Mutations in a minibinder against immunity protein 22

The target is immunity protein 22 of a polymorphic toxin system from Gammaproteobacteria.

Target sequence: MKISIEEFLKTGKFGSLELGTPKEQAISILGTPDSDTDLGETGSILLYAWYELFFDQELKLYSIQNDNYDPKDADSYSFKNEKIEIEPWFLNGKENQSITEIVEIFCTHDMDYEIIDYYGREAIKLASGVVVDFDEEENEHGIKPLIGIRFWP

Starting binder sequence: LNIRRELGPFAAELADLYLEHSLKKTLKEEAPGLTFDELLAAVEKDPELKRRVVRSVRDFMRPQRARQ

Predicted structure:
């Protein structure tokens, strides 16, 4: 099964997963995670590449993010296992992607967005509630690098 | 442990759990069986990586505090 990051940004759905999905069902759908980290009272995290799925103490999915995208490391955005393959869309190793270039992609795909202040950083909030996040510091090319994508409703 | 000092004392147990997760994710656990202290030492040598890890932990802790 293919997991479309484009669909995730449009809908908040990670393949067939929605927020509230039980952890056991998520593992059945996604296959073996790279890790399953216990956070005590906060719940746990499943890791598929650098995509993090957060489960609460009731074992319900409440957040999905990839917050450490590295265009120089394909393992940070590409993933395939026995059940799924992630189609990473613009998280594809292209360096120096600006917020303006990514906004243009959203415009081309008829996606509604707004530019927000995300805890002191300029970010894109999509109608789905998914946030595309950028570093506050410019690199040597004058670009605030893409940090990743976050769904924290 | 410079990263821990930057995070401060609040919610230290949760922050430490996520920090270890973030270090393992960022430094890739495929080959070496690095201890937590070795992971910290590796990140300390790379200022850009340290900044990313600290940001990741801070960003994680904000929604966790709101949920409490």
């Amino acid at each position: 099964m293919k997991i479309s990051i484009e669909e995730f940004l449009k809908t908040g759905k990670f393949g067939s997963l929605e927020l509230g999905t039980p952890k056991e069902q998520a593992i059945s759908i996604l296959g073996t995670p790279d890790s399953d980290t216990d956070l005590g009272e906060t719940g746990s995290i499943l890791l598929y590449a650098w995509y993090e799925l957060f489960f609460d103490q009731e074992l319900k999915l409440y957040s999905i993010q990839n917050d450490n995208y590295d265009p120089k490391d394909a393992d940070s955005y590409s993933f395939k296992n026995e059940k799924i393959e992630i189609e990473p869309w613009f998280l594809n190793g292209k360096e120096n992607q600006s917020i303006t270039e990514i906004v243009e992609i959203f415009c081309t795909h008829d996606m509604d967005y707004e530019i927000i202040d995300y805890y002191g950083r300029e970010a894109i909030k999509l109608a789905s509630g998914v946030v595309v996040d950028f570093d506050e510091e410019e690199n040597e090319h004058g670009i605030k690098p893409l940090i990743g994508i976050r769904f924290w409703p | 442990l410079n990263i821990r000092r930057e995070l401060g004392p609040f919610a230290a147990e949760l922050a430490d759990l996520y920090l270890e997760h973030s270090l393992k994710k960022t430094l890739k656990e495929e080959a070496p069986g690095l201890t937590f202290d070795e992971l910290l030492a590796a990140v300390e040598k790379d200022p850009e990586l340290k900044r990313r890890v600290v940001r990741s932990v801070r960003d994680f802790m904000r929604p966790q505090r709101a949920r409490q």

Every structure here is computed, and every outcome is inferred from those structures rather than measured.

Q: The binder's Q64, on helix 4, forms a hydrogen bond with target Y62. What does Q64M do?

A: It is expected to enhance affinity, and it joins the parent sequence, the best design so far. Methionine gives up the hydrogen bond and lies against target T42, Y62 and W152. Its flexible, nonpolar chain probably helps by covering the two aromatic rings.

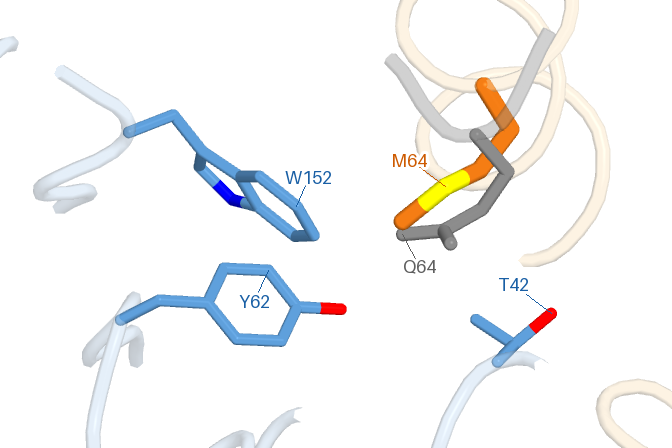
Q64M with target T42, Y62 and W152, showing the old side chain in gray, the new one in orange and target residues in blue. Dashes in these pictures mark polar contacts in a single prediction; the description keeps to bonds found in a majority of the models.

Q: Next door, binder P63 only grazes target Y119. How does P63N fare?

A: This variant is more likely to bind, by the model, and N63 is carried forward. Asparagine hydrogen-bonds to target Y118 and Y119, adds a backbone hydrogen bond with Y119, and rests against Y119 and W152. The gain plausibly comes from these bonds, which proline's side chain cannot make, and removing a proline may also ease the helix.

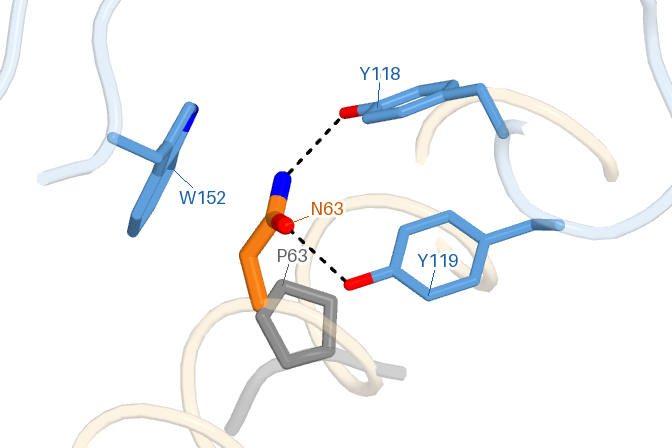
P63N with target Y118, Y119 and W152.

Q: Binder L34 sits in a loop and has no lasting contact with the target. Does L34M matter?

A: Predicted affinity stays about the same, so the parent sequence keeps L34. Methionine finds no partner on the target either.

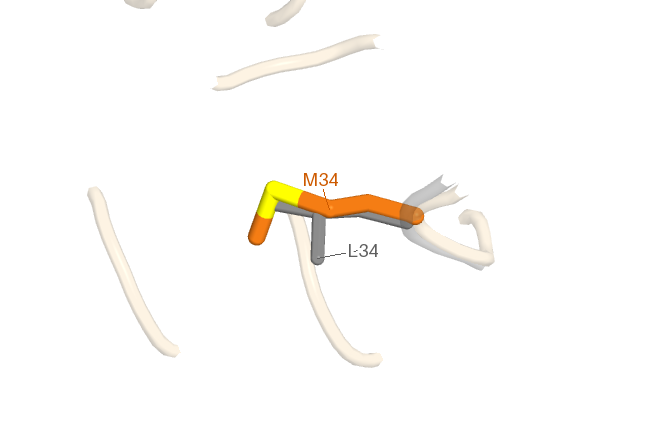
L34M, with no target residue near enough to draw.

Q: S56, on binder helix 4, hydrogen-bonds to target D67. What happens with S56T?

A: The variant is about as likely to bind, by the model, and is set aside. Threonine only brushes target D67, which suggests that the serine's hydrogen bond contributes little.

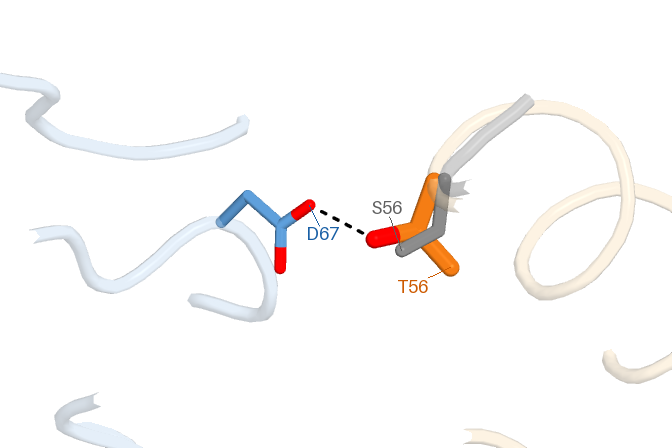
S56T beside target D67.

Q: On the same helix, binder R62 leans against target Y119. What is the effect of R62M?

A: No real change in affinity is expected, and R62 stays. Methionine leans on the same ring, while binder R52 gains a hydrogen bond to target N68. The contact with the tyrosine does not appear to need a positive charge.

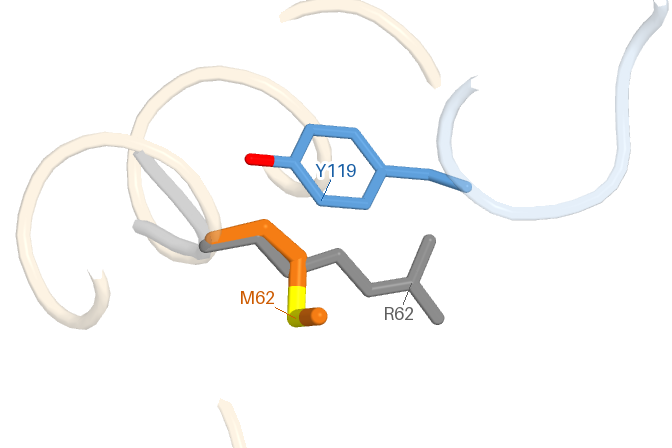
R62M beside target Y119.

Q: E48, on binder helix 4, lies close to another negative charge, target D135. What comes of E48A?

A: Modelled affinity is essentially unchanged, and the mutation is not kept. Alanine removes the like-charge pairing and makes no stable contact itself. Binder R51 gains a salt bridge to target E136, and binder R52 a hydrogen bond to target N68. Any repulsion may have been mild, perhaps screened by water.

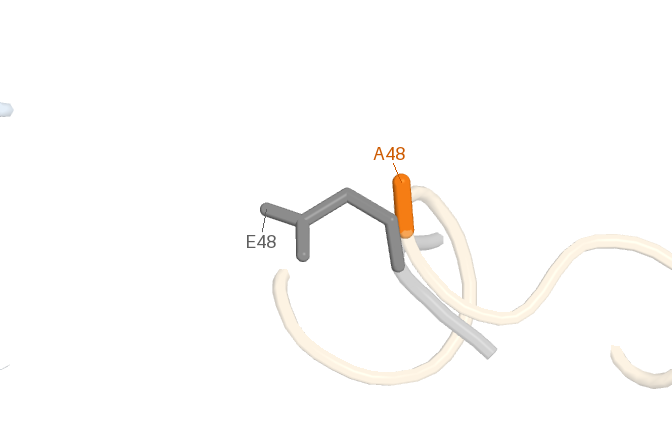
E48A, with no target residue in drawing range.

Q: Binder K50 is also on helix 4 but has no consistent target partner. How does K50A compare?

A: By the model, binding is about as likely as before, so K50 remains. Alanine has no partner either. Binder R52 gains a salt bridge to target D70 as binder R51 loses its contacts with target E137, changes that may be minor or may cancel.

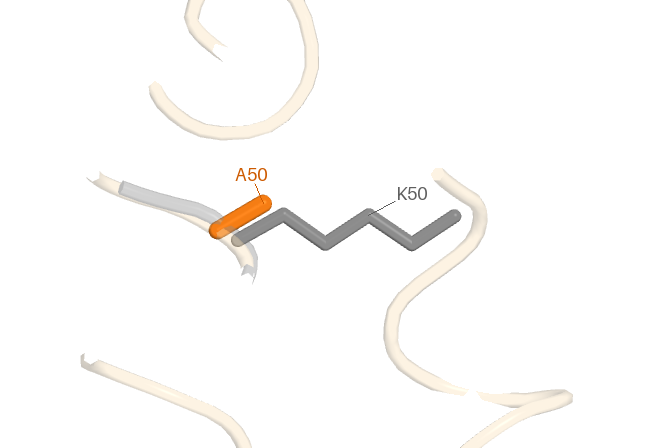
K50A, with no target residue close enough to show.

Q: T26, on binder helix 2, lightly touches target W50. What does T26V bring?

A: It is expected to leave affinity much as it is, and is not adopted. Valine, with a methyl in place of the hydroxyl, sits more fully against target W50, but the added contact seems too small to matter.

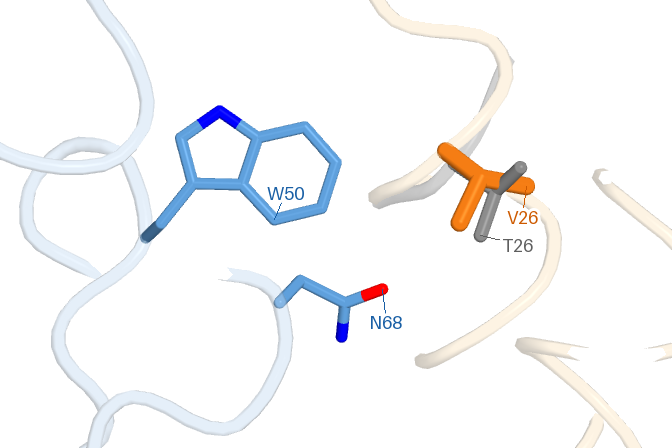
T26V with target W50 and N68.

Q: R51, on binder helix 4, forms salt bridges with target D135 and E137 and lies along E137. What follows from R51V?

A: Predicted affinity holds about level, and the parent sequence is unchanged. Valine makes no lasting target contact, and binder E48 no longer sits near target D135. The lost salt bridges may be worth little because water competes well for charged groups at a surface.

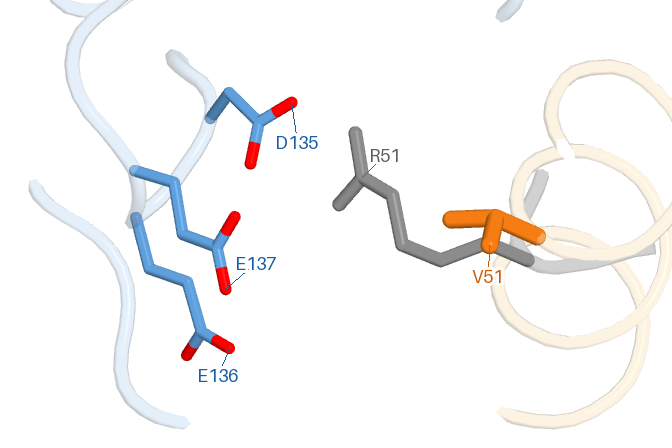
R51V with target D135, E136 and E137.

Q: Y18, on binder helix 2, touches target I45, E52 and F54 and hydrogen-bonds to E52. R55, on binder helix 4, forms a salt bridge with target D135 and lies against target I147 and the like-charged R121. How does Y18L/R55I fare?

A: The pair is expected to reduce affinity sharply and is dropped. Binder L18 contacts only target L39, and binder I55 just grazes target R121. The shorter, nonpolar side chains lose a hydrogen bond, a salt bridge and much of the packing, which probably explains the fall. Neither mutation is tested alone, so the blame cannot be divided.

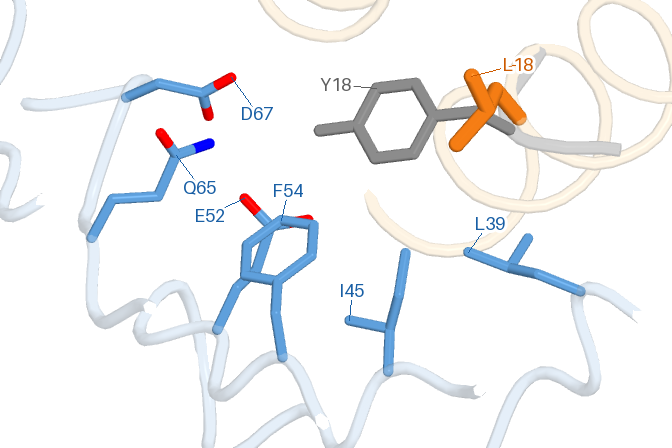
Y18L with target L39, I45, E52, F54, Q65 and D67.

Q: Binder S56 still has its hydrogen bond to target D67. What about a longer polar side chain, S56Q?

A: The model finds binding about equally likely, and S56 stays. Glutamine rests against target D67 and hydrogen-bonds to target N68 instead. Together with S56T, this suggests that the position tolerates several polar arrangements.

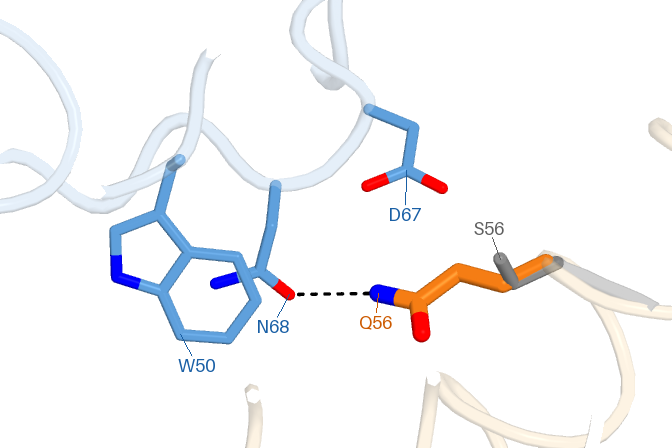
S56Q with target W50, D67 and N68.

Q: F60, on binder helix 4, sits against target L39, F54 and W152. What does F60Q do?

A: This variant is far less likely to bind, by the model, so F60 is retained. Glutamine still reaches target F54 and W152 and hydrogen-bonds to target Q65, but it loses target L39 and the binder shifts position. Binder Y18 also loses its packing with target E52, and binder R51 its packing with target E137. A polar amide is probably a poor substitute for a phenyl ring in this hydrophobic patch, even with a new hydrogen bond.

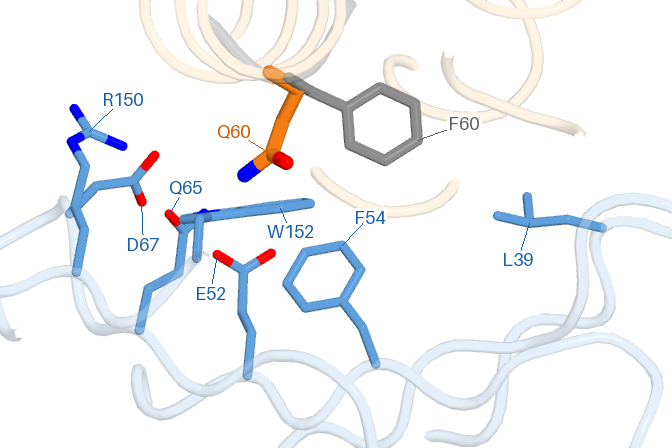
F60Q with nearby target residues including L39, F54, Q65 and W152.

Q: Binder A12 is in a loop with no regular target contact. K25, on binder helix 2, touches target L47, W50 and E52 and forms salt bridges with E52 and D67. What is the result of A12G/K25R?

A: The pair is expected to enhance affinity, and both mutations enter the parent sequence. Binder G12 gains no contact, while R25 keeps both salt bridges and still lies against target L47 and W50. Arginine's broad, flat charged group may suit two carboxylates beside a tryptophan, or glycine may relax the loop. The contacts hardly change and do not explain the gain, and neither mutation can be credited alone.

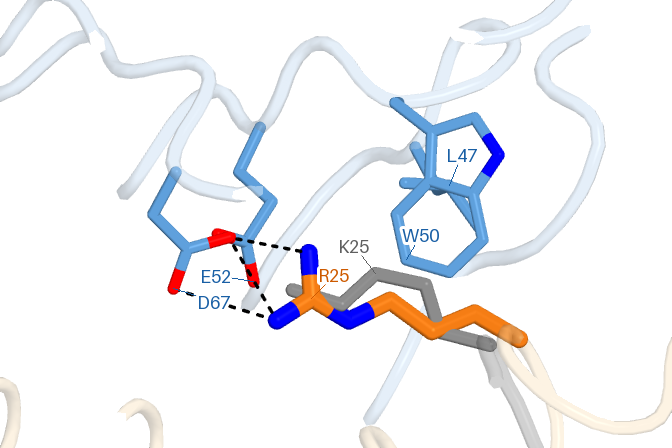
K25R with target L47, W50, E52 and D67.

Q: In this parent sequence, binder R51 still pairs with target D135 and E137. How does R51A compare?

A: Computed affinity is about the same, and R51 is left in place. Alanine loses both salt bridges, as valine does, again suggesting that they are dispensable.

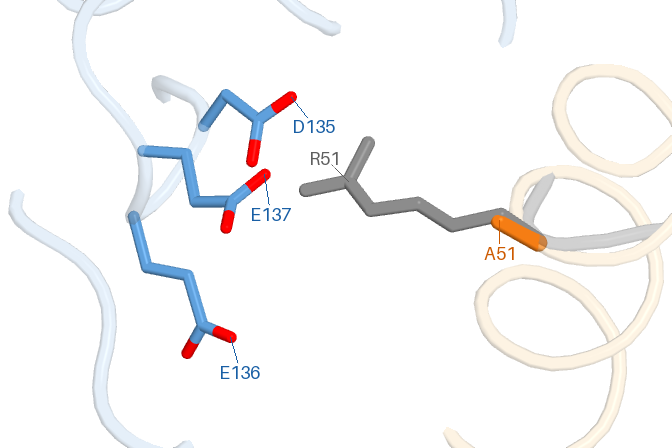
R51A with target D135, E136 and E137.

Q: Neither binder P32, in a loop, nor binder L40, on helix 3, stays in touch with the target. What does P32E/L40I do?

A: The variant is no more or less likely to bind, by the model, and is not carried forward. Both new side chains also lack stable target contacts, which probably accounts for the result.

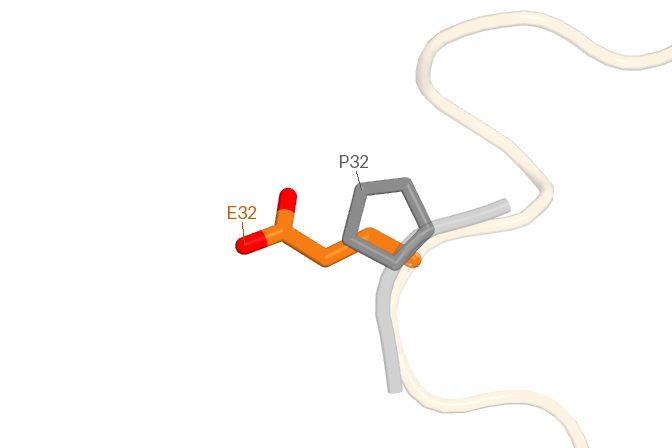
P32E, with no target residue near enough to appear.

Q: Binder M64 lies against target T42, Y62 and W152. What happens with M64E?

A: Affinity is expected to stay about level, and M64 remains. Glutamate loses target T42 but still lies against Y62 and W152 and hydrogen-bonds to Y62. Binder R67 loses its contact with target W152. Methionine and glutamate both cover the two rings, whereas the original glutamine offers only a hydrogen bond, so that coverage may matter more than being nonpolar.

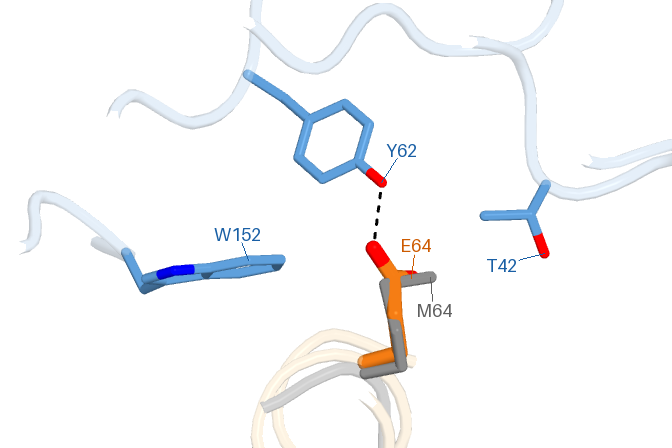
M64E with target T42, Y62 and W152.

Q: Binder R62 still rests on target Y119. What does reversing its charge with R62E do?

A: Predicted affinity is much the same, and the mutation is not kept. Glutamate rests on target Y119 just as arginine and methionine do, so the contact probably relies on the carbon chain that all three have.

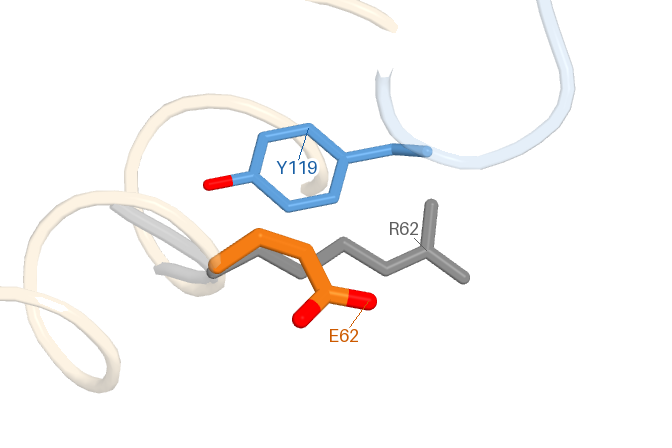
R62E beside target Y119.

The best design overall carries A12G/K25R/P63N/Q64M and is far more likely to bind than the starting sequence, by the model.

Final binder sequence: LNIRRELGPFAGELADLYLEHSLKRTLKEEAPGLTFDELLAAVEKDPELKRRVVRSVRDFMRNMRARQ

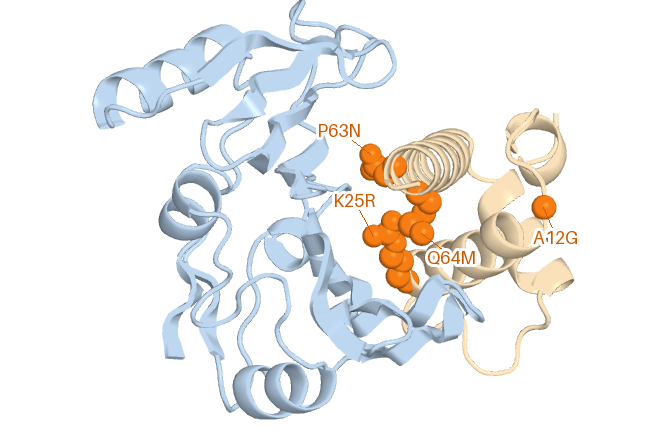
The final complex, with the target in pale blue, the binder in pale orange and the side chains that differ from the start as orange spheres.

Against this target, the predictions favor an interface carried by binder helices 2 and 4. The clearest preference is for a large hydrophobic side chain, phenylalanine here, at binder position 60, facing target L39, F54 and W152. They also favor keeping binder Y18 and R55, tested only as a pair. The tyrosine offers a ring to target I45 and F54 and a hydrogen bond to E52, while the arginine reaches target D135.

Near the end of helix 4, the predictions favor asparagine at binder position 63, bonding to target Y118 and Y119, and a side chain at 64 that covers target Y62 and W152, as methionine and glutamate do. Arginine at binder position 25, facing target E52 and D67, is favored in company with glycine at 12.

Binder positions 26, 48, 51, 56 and 62 tolerate the substitutions tried, as do 32, 34, 40 and 50 outside the interface, with no predicted gain. The changes to avoid, by the model, are replacing the binder's F60 with a polar residue such as glutamine and trading its Y18 and R55 together for shorter aliphatic side chains.